The site on Protein UXT homolog posed a mixed chemical problem. Nonpolar side chains from a helix and neighboring strands lay beside an open strand edge and loops rich in charged residues, so a binder had to cover a greasy surface while satisfying the polar groups around it. Variants of a 67-residue minibinder were each compared with the parent, the best design up to that point. All complexes were modeled, and all binding outcomes were predicted from those models rather than measured.

Target sequence: MNPEEVQEKIKQYENFIEDRLKNDLKEIELILKTKVEKHKDWEEVKEMTKLLRTFKEKNRDMAVKVDIGNGFMVQGEISDYERNYIQIGLGYMLEMDCDEADKYSDIRMKLLQKEIAHFRKLAVDIKVHIKLTLLAMSELQGTMIQPLKVN

Starting binder: MSKGEIEKVRLSKRELRILLNILRQRALRRSGSPAGRKAINEFFDGAFKILAQNPDDTVPVELRPIR

The predicted pose of the binder on its target:
């Protein structure tokens, strides 16, 4: 390969990395971000069931009053511990008791964990592909400086 | 009053966010209109923003038995 052919090939590798591999990685990482955020939402549902159980153990309706900061007061009542509305997607909500919400959140988290693992593997595969392409570029640049025959 | 002792507990900001969501769900359940539900959600969205700015690690919460 003459120097002009080497430089053209290196440019092709650079374009492949920038235009395809990095764009694919960006899309996968956006998907991962969304699924990790959804997993955190379900973790909060599970923690909600734990907090509701502590109120249920008091076996009484409770009034709540809290200053959440700067004198901003929030008041409310907790009187129906076993009627929770859980968003399940597409704007739909289901009424669940604490046990149902706990089980449902576990199922949703397990599904999300599998999806996250899948997309993490895809992201690793793309990162490996980028690294191999960079190594190929480095080796190609090195062929322009070939060792002479030694006697 | 005679059976109601006020209980004060300290919650972390994470626990308090969860408590606010519980209160939001209860308020939404009592609302009979889309406009009421929108107002409730706007109120609690504002509350979440204020909580996020609170520098304290824990916040005292007052609990009072109703019945």
């Amino acid at each position: 390969m003459n120097p002009e052919e080497v430089q053209e090939k290196i440019k092709q590798y650079e374009n492949f990395i920038e235009d395809r591999l990095k764009n694919d990685l960006k899309e996968i990482e956006l998907i991962l971000k969304t699924k990790v955020e959804k997993h955190k939402d379900w973790e909060e549902v599970k923690e909600m069931t734990k907090l509701l159980r502590t109120f249920k153990e008091k076996n009484r309706d409770m009034a709540v009053k809290v200053d959440i900061g700067n004198g901003f007061m929030v008041q409310g009542e907790i009187s129906d511990y076993e009627r929770n509305y859980i968003q399940i997607g597409l704007g739909y909500m289901l009424e669940m008791d604490c046990d149902e919400a706990d089980k449902y959140s576990d199922i949703r988290m397990k599904l999300l964990q599998k999806e996250i693992a899948h997309f993490r593997k895809l992201a690793v595969d793309i990162k490996v592909h980028i690294k191999l392409t960079l190594l190929a570029m480095s080796e190609l640049q090195g062929t322009m400086i070939q060792p002479l025959k030694v006697n | 009053m005679s059976k109601g002792e006020i209980e004060k507990v300290r919650l972390s900001k994470r626990e308090l966010r969860i408590l606010l969501n519980i209160l939001r769900q209860r308020a939404l359940r009592r609302s009979g209109s889309p406009a009421g539900r929108k107002a409730i959600n706007e109120f609690f969205d504002g509350a979440f923003k204020i909580l996020a700015q609170n520098p304290d690690d824990t916040v005292p919460v007052e609990l009072r038995p109703i019945r």

## Variant 1: E62->R and R67->N

Binder E62 paired its backbone with target K65 and lay against that residue, while binder R67 only grazed target D61. The double mutation was predicted to boost binding and became the parent. R62 kept the pairing despite the neighboring positive charge, and N67 made a backbone hydrogen bond with target R60. That bond may have outweighed the repulsion, but neither mutation was tested alone.

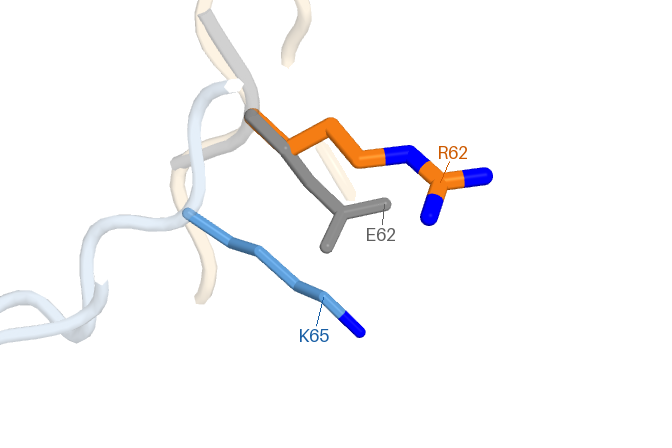
E62->R beside target K65, with the old side chain in gray, the new one in orange and the target in blue. Dashes in these pictures mark polar contacts in a single prediction; the text counts only contacts that most of the models share.

## Variant 2: L19->W

L19, in the binder's first helix, sat against target L51, F55 and I78. Tryptophan was predicted to weaken binding greatly, and leucine was retained. The variant could not be placed reliably on the target, so its contacts were unknown. The indole was probably too large for this nonpolar patch.

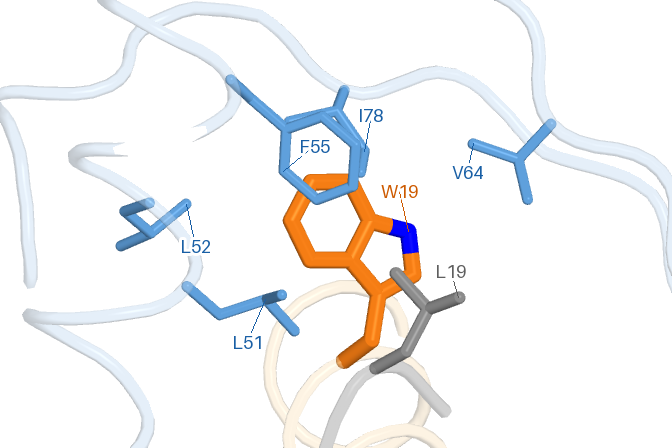
L19->W laid onto the parent's pose, among target L51, L52, F55, V64 and I78.

## Variant 3: R26->K and R29->K

In the first helix, binder R26 hydrogen-bonded to the backbone of target S79. Binder R29 bonded to the backbone of target R83 and lay against R83 and Y85. The lysine pair was computed to be unfavorable and was dropped. K26 scarcely reached the target, K29 bonded to Y85 but sat near the positive R83, and binder R30 lost its salt bridge to target E77. Losing the bonds to the loop backbone plausibly contributed.

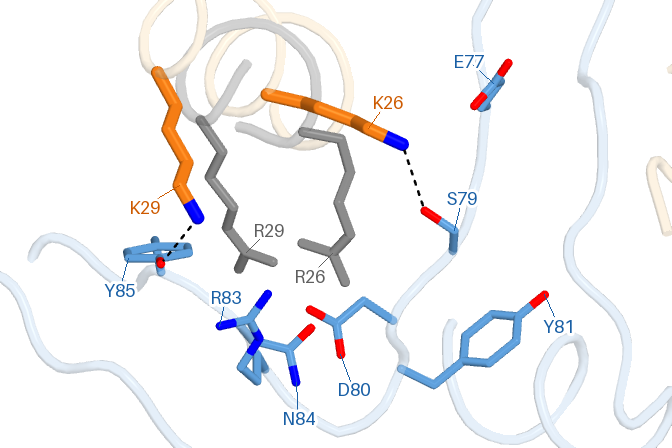
R26->K and R29->K near target E77, S79, R83 and Y85.

## Variant 4: L19->N

This mutation put a small amide in place of the binder leucine that contacted target L51, F55 and I78. The variant was predicted to bind far more weakly, and the parent stood. Modeling gave no dependable complex. Asparagine is close to leucine in size, so the likely cost was burying a polar group among side chains that could not hydrogen-bond to it.

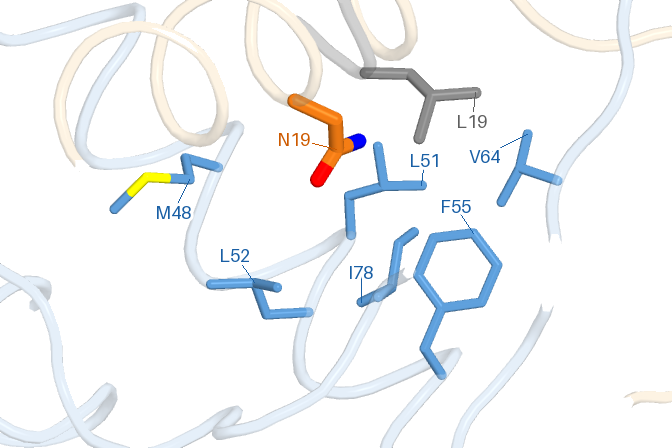
L19->N superimposed on the parent's pose, with target M48, L51, F55 and I78.

## Variant 5: R62->W and N67->Y

Binder R62 paired with target K65 along the strand edge, and binder N67 made a backbone hydrogen bond with target R60. The two aromatic replacements were predicted to diminish binding and were not kept. W62 preserved the pairing and reached target M73, while Y67 rested on R60 without the hydrogen bond. The added packing may have been a poor exchange for that bond, although the two effects were not separated.

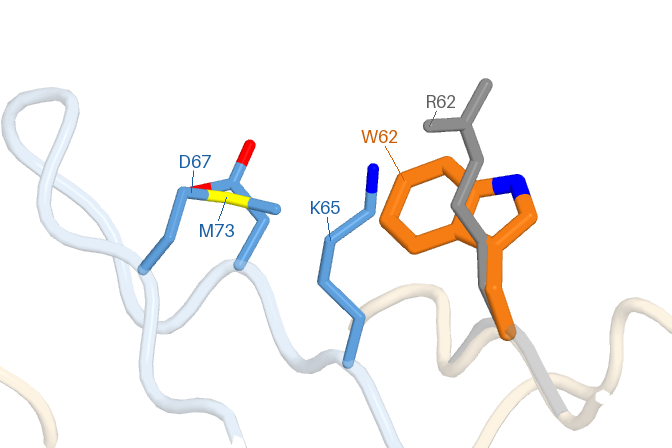
R62->W with target K65, D67 and M73.

## Variant 6: I50->W

From the binder's second helix, I50 covered target I68, G69 and F72. The mutation was predicted to be very harmful, so I50 stayed. No trustworthy binding arrangement emerged. A large, rigid ring probably could not fit where the helix approached the target backbone at G69.

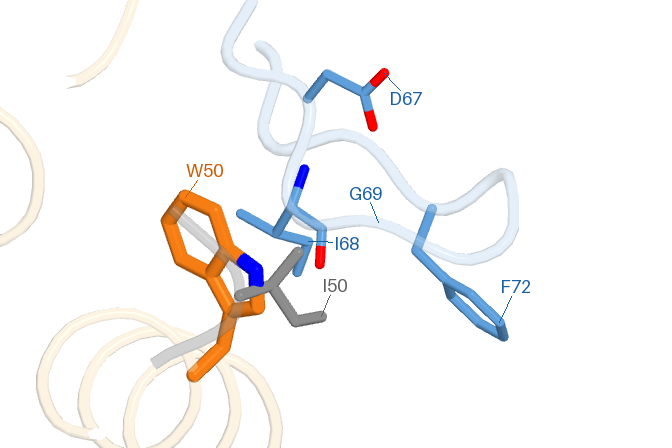
I50->W near target D67, I68, G69 and F72.

## Variant 7: I50->A

The binder isoleucine facing target I68, G69 and F72 was cut back to a methyl group. This was predicted to weaken binding, and the parent was unchanged. A50 touched only F72, and binder L16 lost contact with I68, although binder Q53 gained a hydrogen bond to target N70. Together with the tryptophan result, this suggested that the patch suited a medium-sized nonpolar side chain.

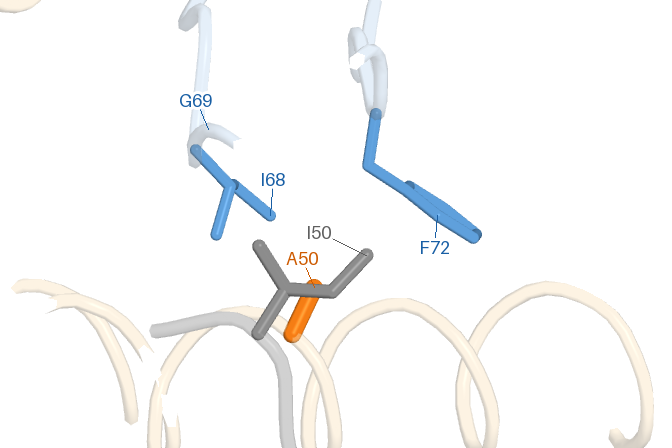
I50->A facing target I68, G69 and F72.

## Variant 8: R64->I

R64, in the binder's second strand, shared a backbone hydrogen bond with target A63. Isoleucine was computed to be unfavorable and was set aside. I64 kept the bond and touched target K65, while binder R62 lost both its packing and its charge repulsion with that lysine. These mixed changes did not clearly explain the result.

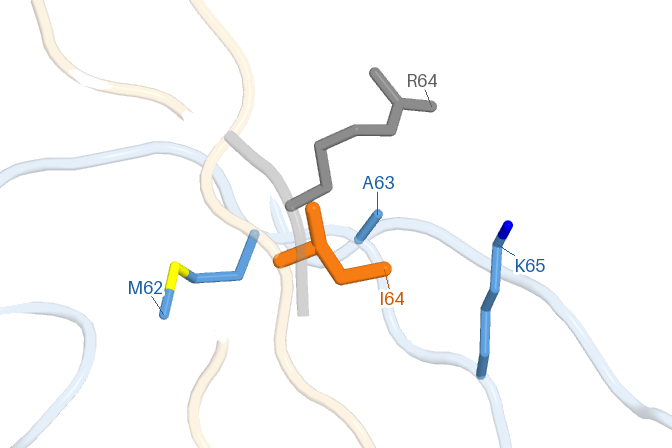
R64->I alongside target M62, A63 and K65.

## Variant 9: L51->F and R64->S

The binder's own L51, in the second helix, rested on target I68, and binder R64 paired with target A63. The variant was predicted to bind more weakly and was not carried forward. S64 maintained the pairing, but F51 only brushed I68. Binder L16 and I50 also lost contact with target I68 and G69, respectively. The ring may have disturbed this nonpolar cluster, though serine could have shared the cost.

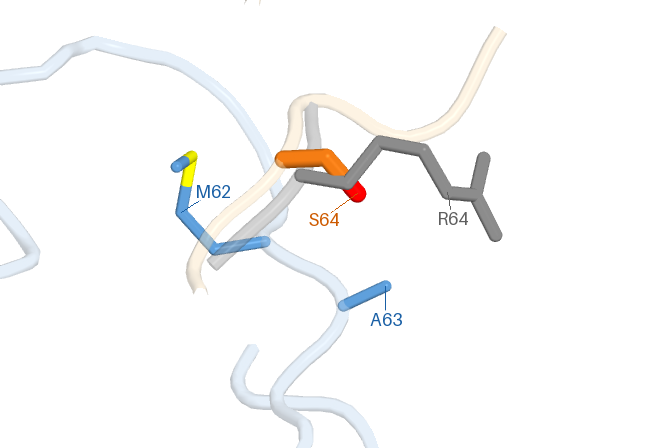
R64->S beside target M62 and A63.

## Variant 10: R26->Q

Binder R26 donated a hydrogen bond to the backbone of target S79. Glutamine was predicted to strengthen binding, and this variant became the parent. Q26 lay against target E77 and hydrogen-bonded to S79 and the backbone of D80. A neutral amide, able both to donate and to accept hydrogen bonds, probably matched this loop better than a long cation. Contacts also shifted elsewhere: binder L19 exchanged target L51 for V64, and binder E7 lost its salt bridge to target K58.

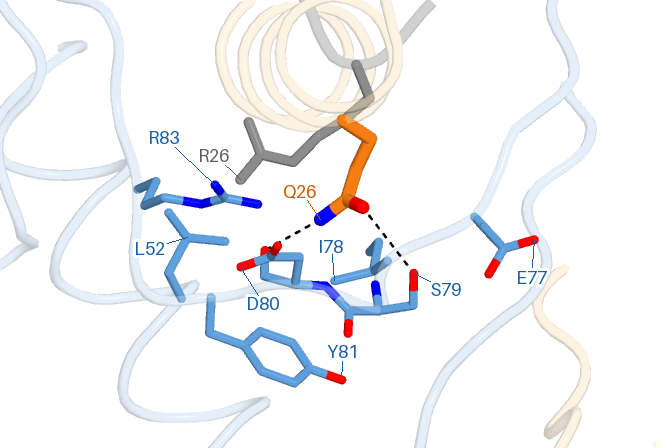
R26->Q near target E77, I78, S79 and D80.

## Variant 11: Q26->N and R62->E

Binder Q26 contacted target E77, S79 and D80, and binder R62 paired with target K65. Shortening the amide while restoring the starting glutamate was predicted to be helpful, and both mutations entered the parent. N26 hydrogen-bonded to S79 and to the backbones of E77 and S79, E62 kept the strand pairing, and binder L19 gained contact with target I78. The shorter amide may have fitted the loop more closely, and glutamate may have suited the nearby lysine, although no salt bridge appeared. Neither mutation could be credited alone.

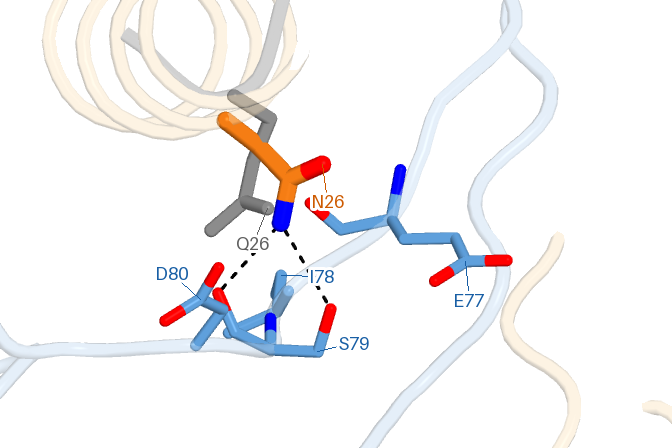
Q26->N with target E77, I78, S79 and D80.

## Variant 12: L19->Y and I66->Y

Binder L19 now touched target V64 and I78. Binder I66 made a backbone hydrogen bond with target D61 and nestled against D61, M62, A63 and E77. The two tyrosines were predicted to diminish binding and were discarded. Y19 contacted target L51, F55 and I78 but not V64, Y66 hydrogen-bonded to E77, and binder I50 lost target G69. Crowding at position 19 would fit the tryptophan result, but a cost at position 66 was also possible.

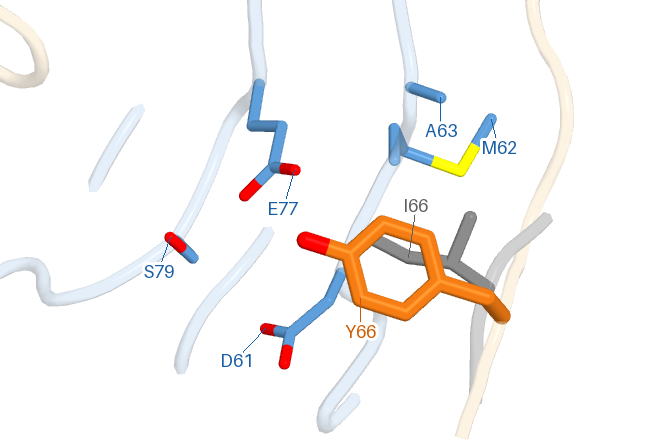
I66->Y among target D61, M62, A63 and E77.

## Variant 13: R64->Q

In this parent, binder R64 both paired with target A63 and leaned against it. Glutamine was predicted to be harmless, leaving binding about the same, and the parent kept arginine. Q64 held the backbone bond but gave up the packing. The positive charge thus seemed dispensable, and the earlier isoleucine and serine variants were consistent with a preference for a long, polar side chain.

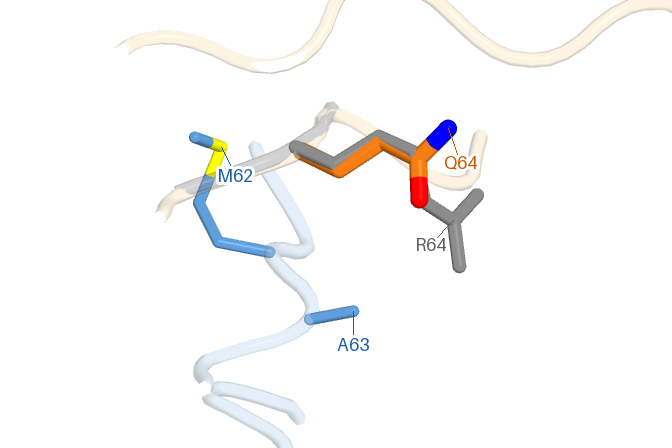
R64->Q next to target M62 and A63.

## Variant 14: N41->W

N41, in the binder's second helix, made only glancing contact with target Q87 and M93. Tryptophan was computed to be favorable and was carried forward. W41 packed against both residues, and binder N21 gained contact with target M48. The indole probably covered surface that asparagine had left open, whereas at positions 19 and 50 it had replaced side chains that were already well packed.

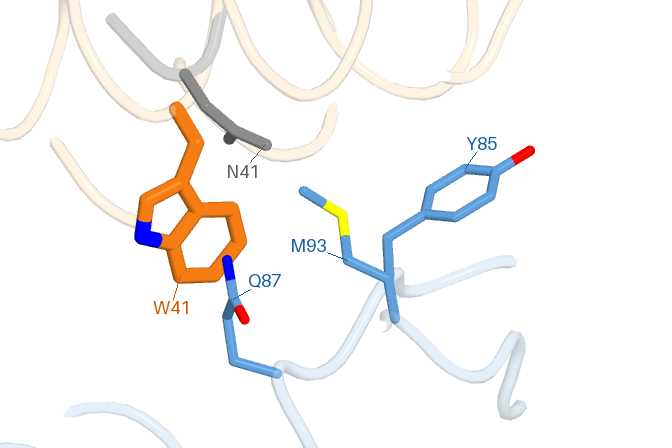
N41->W near target Y85, Q87 and M93.

## Variant 15: E62->V and I66->K

Binder E62 paired with and lay against target K65, while binder I66 contacted target D61, M62, A63 and E77. The combination was predicted to be harmful, and the parent was retained. V62 kept only its backbone bond, and K66 added a salt bridge to E77. Binder F43, I50 and R64 lost packing on target F72, G69 and A63, respectively. The new ion pair apparently did not repay these scattered losses, which could not be assigned to either mutation.

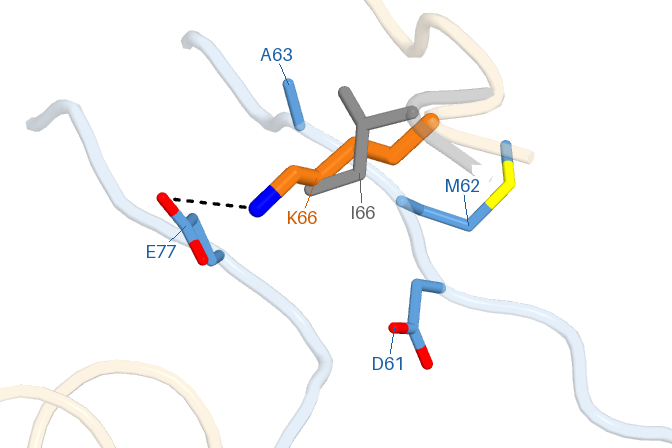
I66->K with target D61, M62, A63 and E77.

## Variant 16: Q25->R and I66->K

Q25, in the binder's first helix, touched target M48, N84 and Y85 and hydrogen-bonded to the Y85 backbone. Binder I66 again lay against target D61, M62, A63 and E77. This variant was predicted to bind much more weakly and was not kept. K66 formed the same salt bridge to E77. R25 left Y85 and bonded to target N84 and the backbones of S79, D80 and R83, while binder R29 lost hydrogen bonds to S79, R83 and N84. The two arginines probably competed for one loop, although Q25->R was never tested alone.

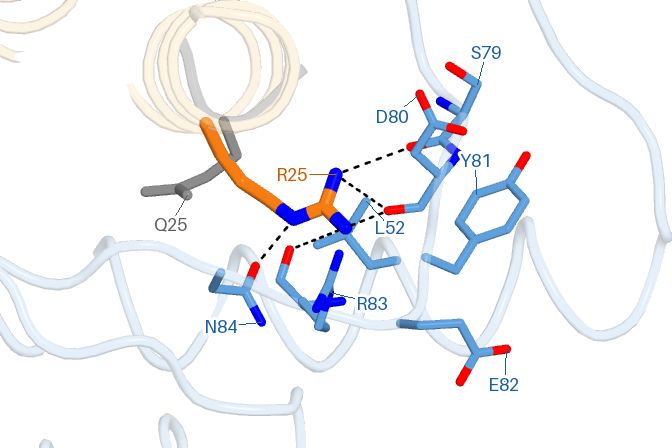
Q25->R near target S79, D80, R83 and N84.

## The final design

Variant 14 was the best overall and was predicted to bind far more tightly than the starting binder, with a confidently modeled interface. It differed from the start by R26->N, N41->W and R67->N.

Final binder: MSKGEIEKVRLSKRELRILLNILRQNALRRSGSPAGRKAIWEFFDGAFKILAQNPDDTVPVELRPIN

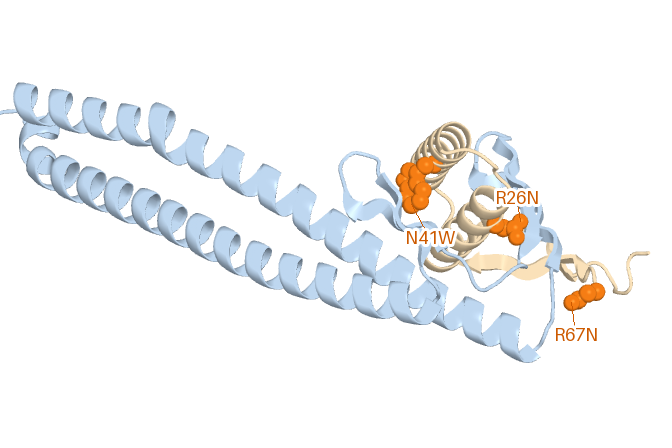
The final complex, with the target in pale blue, the binder in pale orange and the side chains that differ from the start as orange spheres.

## What the target wants from a binder

The predictions favored a nonpolar core of closely fitted side chains. Binder I18, L19, I22 and L23 covered the surface around target M48, V64 and I78, and binder I50 covered target I68, G69 and F72. Positions 19 and 50 did best with medium-sized aliphatic residues. A large aromatic was favored at position 41, where it could reach target Q87 and M93.

Around that core, the models favored hydrogen bonds to the target backbone. A neutral amide at binder position 26, flanked by Q25 and R29, engaged the target stretch from E77 to Y85. Binder positions 62, 64 and 66 paired with target K65, A63 and D61. Position 64 accepted arginine or glutamine, and the best design carried isoleucine at 66 and asparagine at 67.

The predictions argued against bulky or polar residues at 19, much larger or smaller ones at 50, and isoleucine at 64. Less certainly, because these mutations came in pairs, they also disfavored lysine at 26, 29 or 66 and an arginine at 25 that could compete with R29.